The starting design was a 68-residue minibinder, two helices joined by an acidic loop, and it had no well-defined position on its target, a sigma-70 family RNA polymerase sigma factor from the PVC group. Every structure and binding outcome described here was computed, not measured.

Target sequence: MDDDRHQQVLQLFVRHQTRIRGFIVSLMGDFTAAADVVQETFLVVQQKAAEFDVNSNFLAWAFQIARFQVMKAQANRSRAADRFSNAVLESLSASAPAEPFDNSRLAVLPHCLAKLAPQARRIINLFYQHEHKPQAIARILDWTPAAVSVALSRARRLLRDCIEQQTRGQMS

Starting design: MSEEEKEELLEELEEYFKKETFYITLFIPVYSGGDEDEELTEEELEKGYELIKELKARFRKIYDEIVQ

Backbone model:
């Protein structure tokens, strides 16, 4: 009966939902926008549960569904995306990290970055996003370069601790 | 498509790819420098750098299609 297949697929989705959510966030780069897509992906997984080949890889199947939902959501958000071909939209959505790369930890990084105190987040952005050297950041903030280096090291450790907390919450 | 519409689209795409590249670029040093037991393997580091290259190449391809 389709009820057994639906139960199995639901259990697989719940078991893997952290990785599926992480995959979606990594494609979109936006926690707020990704939340709706996670819900839409779950609904489609339920609707297509009878189509799932139990001899195949559930994550690969679910990632295909998630990729299409991200592409659909991004096209709906932008009027200019109506002018892009589906091939361009698919190319954009296929930029997600490969499975051998640790997607679960990478996927929670944007969340953990948003939880940093504003000053720590600013220093991370100045160094990694804007590629300023610690000496230049020190001039911007009116700090010593040594203080900037210490703040960067502390910010990286805070991010690591947050990521480990978020990804270890399911372990006994 | 107007030049103004192209510029808006390119800005949106550039911000998307910059953000994706930034997250990967930040992730690598969070897990590869220091005294932590759970470091990225050499294979994982290579995959991270390959992904950055793929993101940049993909942005360039889309950029060229729009600018035409």
């Amino acid at each position: 009966m389709d009820d057994d297949r639906h139960q199995q697929v639901l259990q697989l989705f719940v078991r893997h939902q952290t990785r599926i959510r992480g995959f979606i966030v990594s494609l979109m780069g936006d926690f707020t926008a990704a939340a709706d897509v996670v819900q839409e992906t779950f609904l489609v997984v339920q609707q297509k549960a009878a189509e799932f080949d139990v001899n195949s890889n559930f994550l690969a199947w679910a990632f295909q569904i998630a990729r299409f939902q991200v592409m659909k959501a991004q096209a709906n958000r932008s009027r200019a995306a109506d002018r892009f071909s589906n091939a361009v939209l698919e190319s954009l959505s296929a930029s997600a990290p490969a499975e051998p790369f640790d997607n679960s930890r990478l996927a929670v990084l944007p969340h953990c970055l948003a939880k940093l105190a504003p000053q720590a987040r600013r220093i991370i952005n100045l160094f990694y996003q804007h590629e300023h050297k610690p000496q230049a950041i020190a001039r911007i903030l009116d700090w010593t370069p040594a203080a900037v280096s210490v703040a960067l090291s502390r910010a990286r450790r805070l991010l690591r601790d947050c990521i480990e907390q978020q990804t270890r919450g399911q372990m006994s | 498509m107007s030049e103004e519409e192209k510029e808006e689209l390119l800005e949106e795409l550039e911000e998307y790819f910059k953000k994706e590249t930034f997250y990967i670029t930040l992730f690598i040093p969070v897990y590869s420098g220091g005294d932590e037991d759970e470091e990225l393997t050499e294979e994982e580091l290579e995959k991270g750098y390959e992904l950055i290259k793929e993101l940049k190449a993909r942005f360039r391809k889309i950029y060229d299609e729009i600018v035409q």

## Round 1: Tyr23Phe+Leu40Gly

Tyr23Phe+Leu40Gly was tried, and predicted binding dropped. The edits removed a hydroxyl from the binder's first helix and a hydrophobic side chain from its loop. Neither version docked reliably, so no contacts could explain the loss, and the starting design remained the baseline.

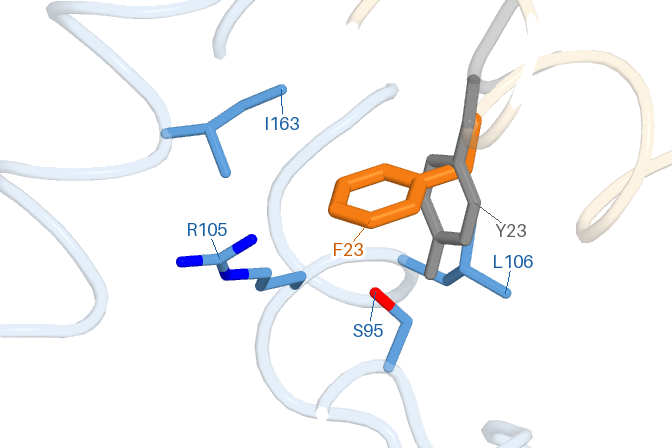
Tyr23Phe, superimposed near target Ser95, Arg105, Leu106 and Ile163, with the old side chain gray, the new one orange and target residues blue. These views use one predicted model apiece and draw its polar contacts as dashes; some don't hold up in repeat predictions, and the text doesn't count them.

## Round 2: Glu5Phe+Val30Gly

The Glu5Phe+Val30Gly variant bound worse in the model and was set aside. Both edits lay in the first helix, which glycine tends to destabilize, but with the pose still unresolved the cause was uncertain.

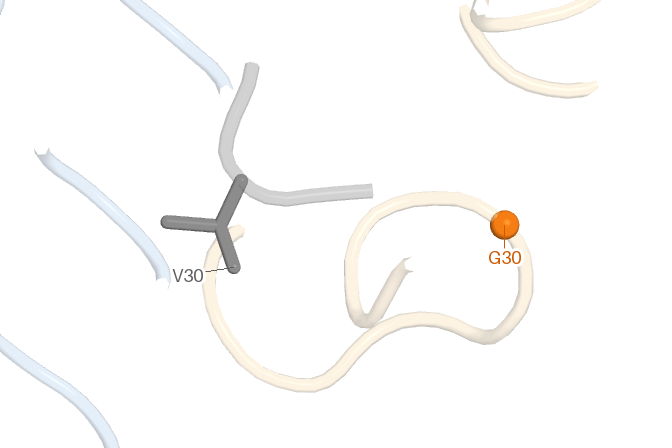
Val30Gly, superimposed, with no target residue close enough to draw.

## Round 3: Glu39Asp

Bearing Glu39Asp, the binder was predicted to bind more strongly, and it became the baseline. A defined pose emerged, in which Asp39 in the loop formed a salt bridge with target Arg160. Aspartate carries the same charge as glutamate on a shorter, less flexible arm, which may have positioned it better for the arginine.

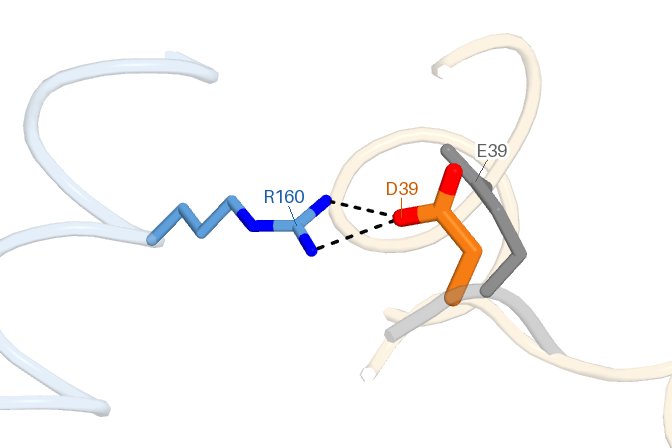
Glu39Asp beside target Arg160.

## Round 4: Phe17Ile+Leu26Gln

Phe17Ile+Leu26Gln was expected to weaken binding greatly and was discarded. In the first helix, Phe17 had rested on target Leu92, while Leu26 had nestled among target Leu109, Leu113, Ile124, Tyr128 and Leu159. The variant lost its defined pose. Burying a polar amide in that greasy pocket was plausibly costly, though the smaller side chain at 17 could have contributed.

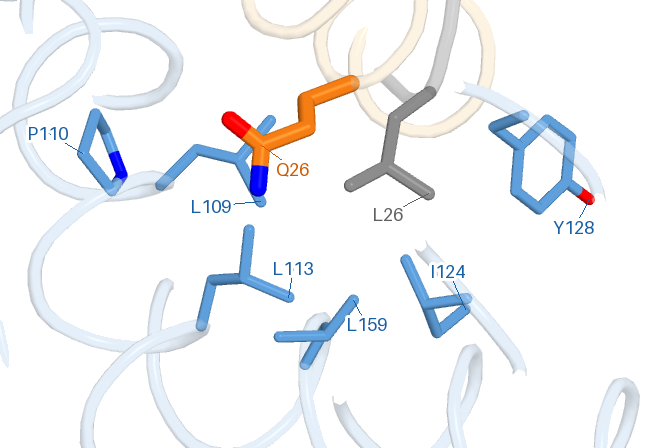
Leu26Gln, overlaid on the baseline pose, amid target Leu109, Pro110, Leu113, Ile124, Tyr128 and Leu159.

## Round 5: Met1Trp+Leu9Met

Set against the baseline, Met1Trp+Leu9Met was a far weaker binder in the prediction and was not kept. The binder's terminal Met1 had lain against target Arg83 and Phe84, and Leu9, in the first helix, against Ala80 and Phe84. Both edits thus reshaped the packing around one aromatic ring, and either could have unsettled the pose, which became uncertain.

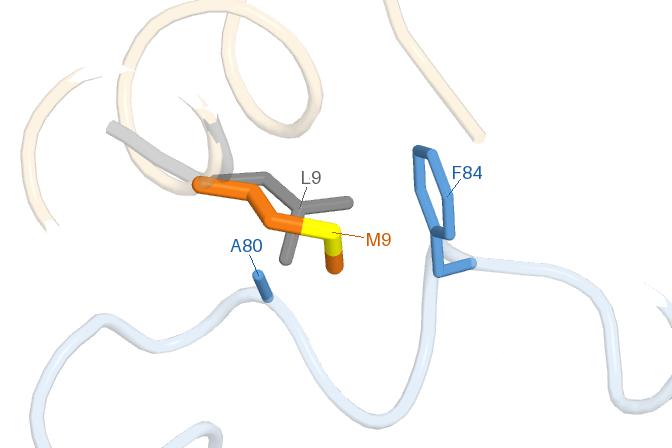
Leu9Met, overlaid on the baseline pose, near target Ala80 and Phe84.

## Round 6: Glu44Lys

The binder with Glu44Lys fell far short of the baseline in computed binding. Glu44, in the second helix, had only grazed target Pro100 and Phe101, yet reversing its charge left no reliable pose. Such light contacts did not account for so large an effect.

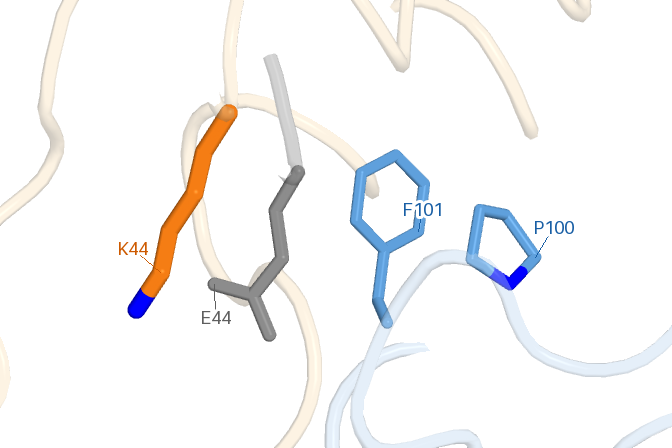
Glu44Lys, overlaid on the baseline pose, near target Pro100 and Phe101.

## Round 7: Glu15Arg+Glu20Leu

Glu15Arg+Glu20Leu was tried, and modelled binding dropped steeply. In the first helix, Glu15 had brushed target Gln129 and Glu20 target Leu27. The variant no longer docked consistently and was dropped. Losing two acids and gaining a base may have suited the target's arginine-rich surface poorly, but the contacts offered no direct explanation.

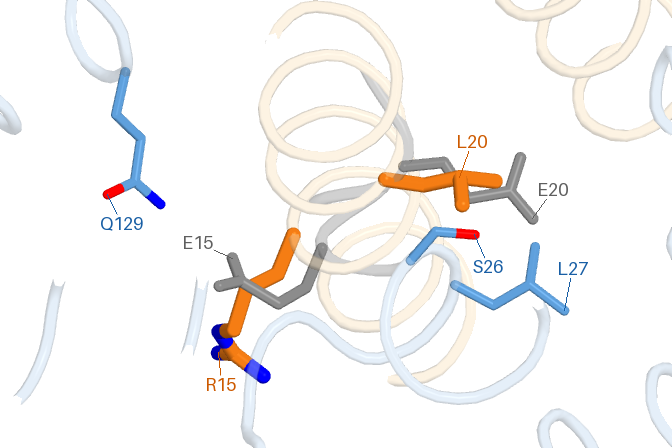
Glu15Arg and Glu20Leu, overlaid on the baseline pose, with target Ser26, Leu27 and Gln129.

## Round 8: Leu40Ile+Glu44Leu

The Leu40Ile+Glu44Leu variant bound much worse in the model, and the baseline stood. Leu40 in the binder's loop had leaned on target Phe101, with Glu44 at the edge of the same patch. Extra hydrophobicity might seem apt beside a phenylalanine, but the pose became indeterminate, and the effects of the two edits could not be separated.

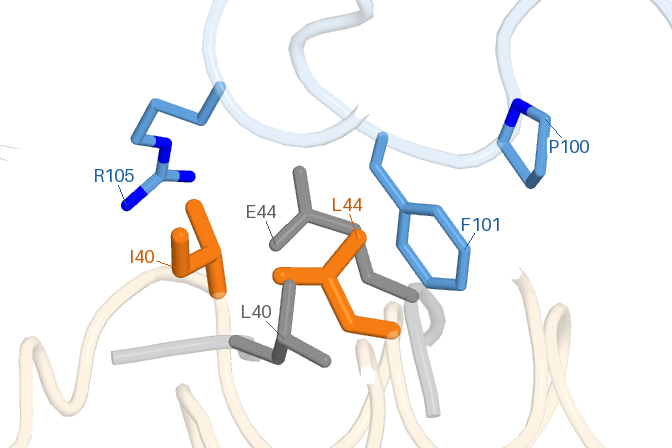
Leu40Ile and Glu44Leu, overlaid on the baseline pose, near target Pro100, Phe101 and Arg105.

## Round 9: Leu9Phe+Asp39Glu

Bearing Leu9Phe+Asp39Glu, the binder was predicted to bind far less strongly and was rejected. The first edit put a bulky ring where leucine had met target Ala80 and Phe84, and the second replaced the aspartate paired with target Arg160. Docking was again unresolved, as in every earlier design with Glu39, so the reversion alone may have been enough.

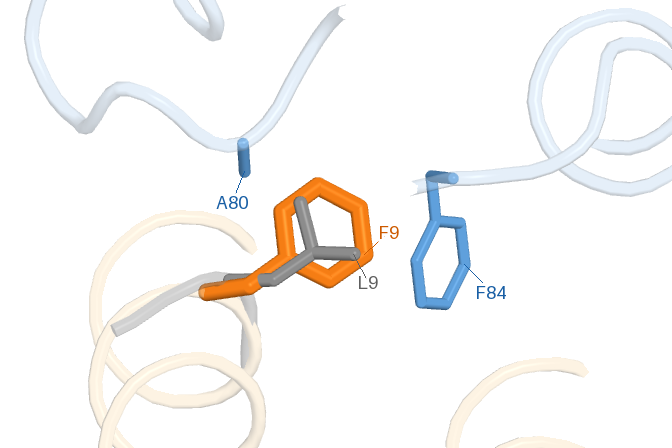
Leu9Phe, overlaid on the baseline pose, near target Ala80 and Phe84.

## Round 10: Phe27Lys

Phe27Lys was expected to weaken binding severely and was not retained. From the first helix, Phe27 had pressed against target Phe101, Arg105, Leu106 and Leu109. Lysine gave up the ring and brought a positive charge to a largely nonpolar site flanked by arginine, a likely reason why no dependable pose remained.

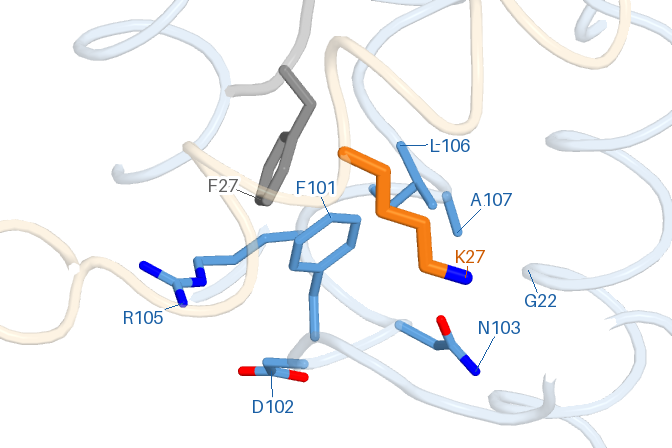
Phe27Lys, overlaid on the baseline pose, with target residues including Phe101, Arg105 and Leu106.

## Round 11: Glu44Asp

Set against the baseline, Glu44Asp was a much weaker predicted binder and was discarded. It kept the charge beside target Pro100 and Phe101 and still lost the pose, so charge alone could not explain the sensitivity of position 44. Glutamate's length or its greater helix propensity may have mattered, but the faint contacts left this open.

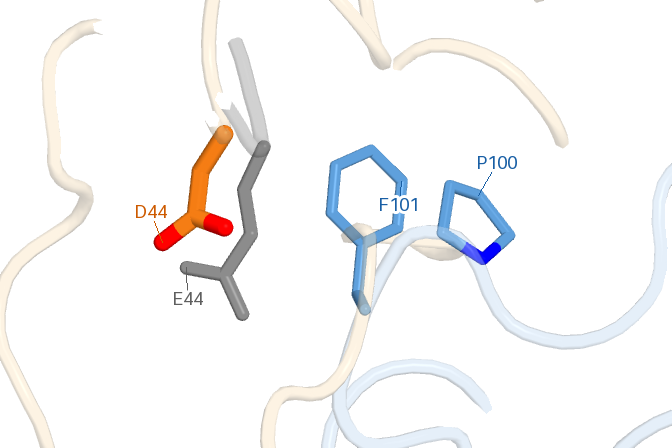
Glu44Asp, overlaid on the baseline pose, near target Pro100 and Phe101.

## Round 12: Leu51Tyr

The binder with Leu51Tyr outbound the baseline in the model and replaced it. Leu51, in the second helix, had reached only target Pro97, whereas tyrosine also covered Pro100 and Phe101. Aromatic rings stack well against proline, which probably suited this target loop.

The pose also shifted. Binder Glu5, Leu9 and Leu13 gained contacts with target Phe84, Ala87 and Val88, respectively, while binder Leu40, Ile62 and Ile66 lost theirs with Phe101, Leu92 and Phe84.

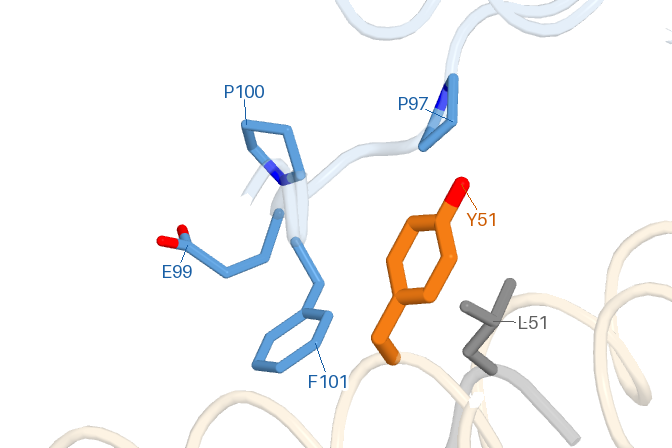
Leu51Tyr with target Pro97, Glu99, Pro100 and Phe101.

## Round 13: Glu12Leu

Glu12Leu was tried, and predicted binding dropped, so Glu12 stayed. This first-helix position traded contact with target Val88 for contact with Phe84. Binder Glu5, Leu9 and Leu13 lost the contacts they had just acquired, while Ile24, Leu40 and Glu44 gained others at target Pro100 and Phe101. The leucine apparently redistributed the packing unfavorably.

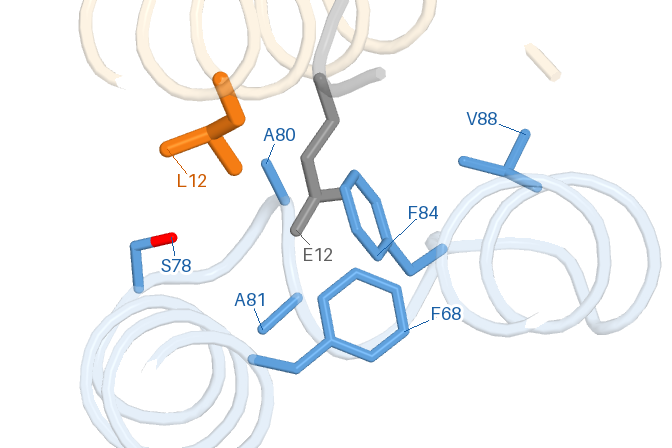
Glu12Leu with target residues including Ala80, Phe84 and Val88.

## Round 14: Phe22Leu

The Phe22Leu variant bound far worse in the model and was set aside. Phe22, in the first helix, had spanned target Leu113, Tyr128 and Gln129, and without it the docking became uncertain. Leucine is also hydrophobic, so the site probably needed the ring's size or flat face.

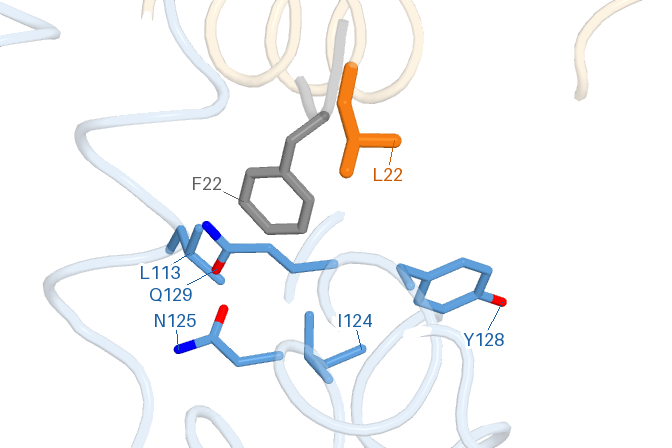
Phe22Leu, overlaid on the baseline pose, with target Leu113, Ile124, Asn125, Tyr128 and Gln129.

## Round 15: Lys19Arg

Bearing Lys19Arg, the binder was predicted to bind with about the same strength, and the baseline was kept. Lys19, in the first helix, had no persistent target partner. Arginine reached target Phe84, but binder Glu5 lost its contact with that ring, and the two changes may have cancelled.

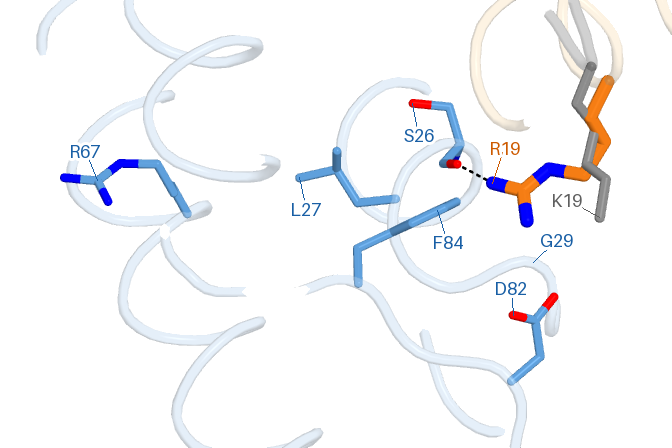
Lys19Arg with target residues including Arg67, Asp82 and Phe84.

## Round 16: Leu9Gln+Arg58Gln

Leu9Gln+Arg58Gln was expected to improve binding, and both edits entered the baseline. Leu9 had sat against target Ala87 and Val88. Gln9 instead lay on Phe84 and hydrogen-bonded to the backbone of Arg83 and Ser85 and to the Ser85 side chain. In the second helix, Gln58 kept the arginine's hydrogen bonds to target Ser95 and the Leu92 backbone and nestled against Ser95, but lost those to Gln64 and the Ser95 backbone.

Binder Glu12 gained a salt bridge with target Arg83, and it and Leu13 moved onto Phe84, while Glu5, Leu13 and Glu20 lost contacts with target Phe84, Val88 and Arg67, respectively. An amide can both donate and accept hydrogen bonds, which plausibly suited the exposed backbone, but neither edit could be credited alone.

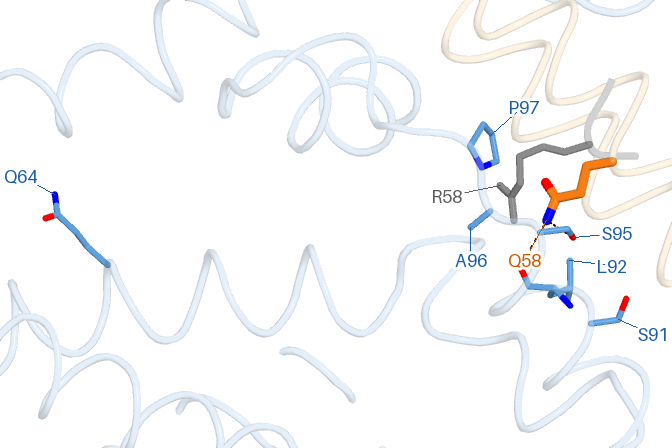
Arg58Gln with target residues including Gln64, Leu92 and Ser95.

## Round 17: Glu8Lys+Ile62Val

Set against the baseline, Glu8Lys+Ile62Val was a weaker predicted binder and was not kept. Position 8 in the first helix had no lasting target contact either way, and Val62 in the second met target Ser91 and Leu92 as isoleucine had. Binder Glu15 gained a salt bridge with target Arg83 and Glu38 a contact with Glu164, but Tyr16 lost its hold on target Asn76 and Arg77. That loss may have mattered, though it could not be traced to either edit.

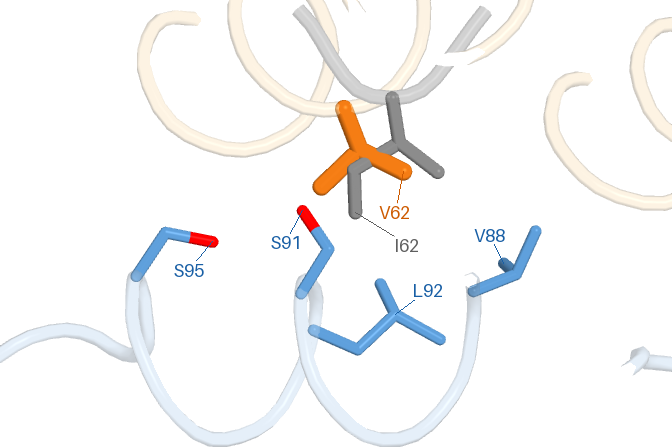
Ile62Val with target Val88, Ser91, Leu92 and Ser95.

## What the target favored

The best design carried Leu9Gln+Glu39Asp+Leu51Tyr+Arg58Gln. It had a confidently modelled interface and was predicted to bind far better than the start.

Final design: MSEEEKEEQLEELEEYFKKETFYITLFIPVYSGGDEDEDLTEEELEKGYEYIKELKAQFRKIYDEIVQ

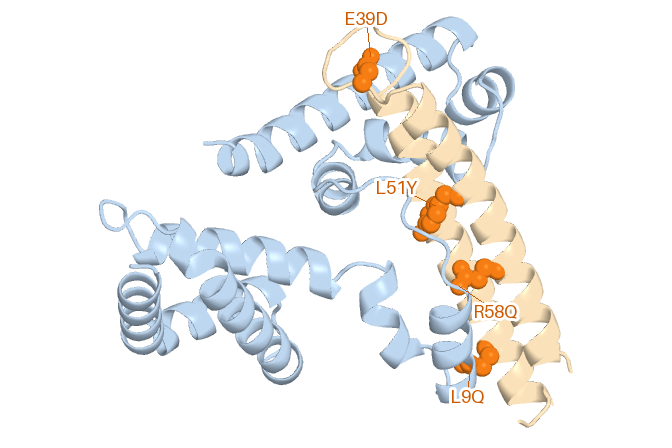
The final complex, target pale blue and binder pale orange, with side chains that differ from the start as orange spheres.

The predictions favored a hydrophobic core on the binder's first helix: aromatic rings at 22, against target Leu113 and Tyr128, and at 27, against Phe101, Leu106 and Leu109, with Leu26 between them and Val30 and Tyr31 extending toward target Leu159 and Ile163. On the second helix, they favored tyrosine at 51 across target Pro97 and Pro100.

Around that core, the favored design paired acids with the target's arginines: Asp39, Glu36 and Glu38 with Arg160, Glu12 with Arg83, and Glu20 with Arg77. Glutamines at 9 and 58, tested only together, supplied hydrogen bonds to the target backbone.

The predictions disfavored a smaller side chain at 22, a positive charge at 27, leucine at 12, glutamate at 39 and, less certainly, a polar residue at 26. They also disfavored every tested replacement of Glu44, showing that a lightly contacting residue was not necessarily free to change.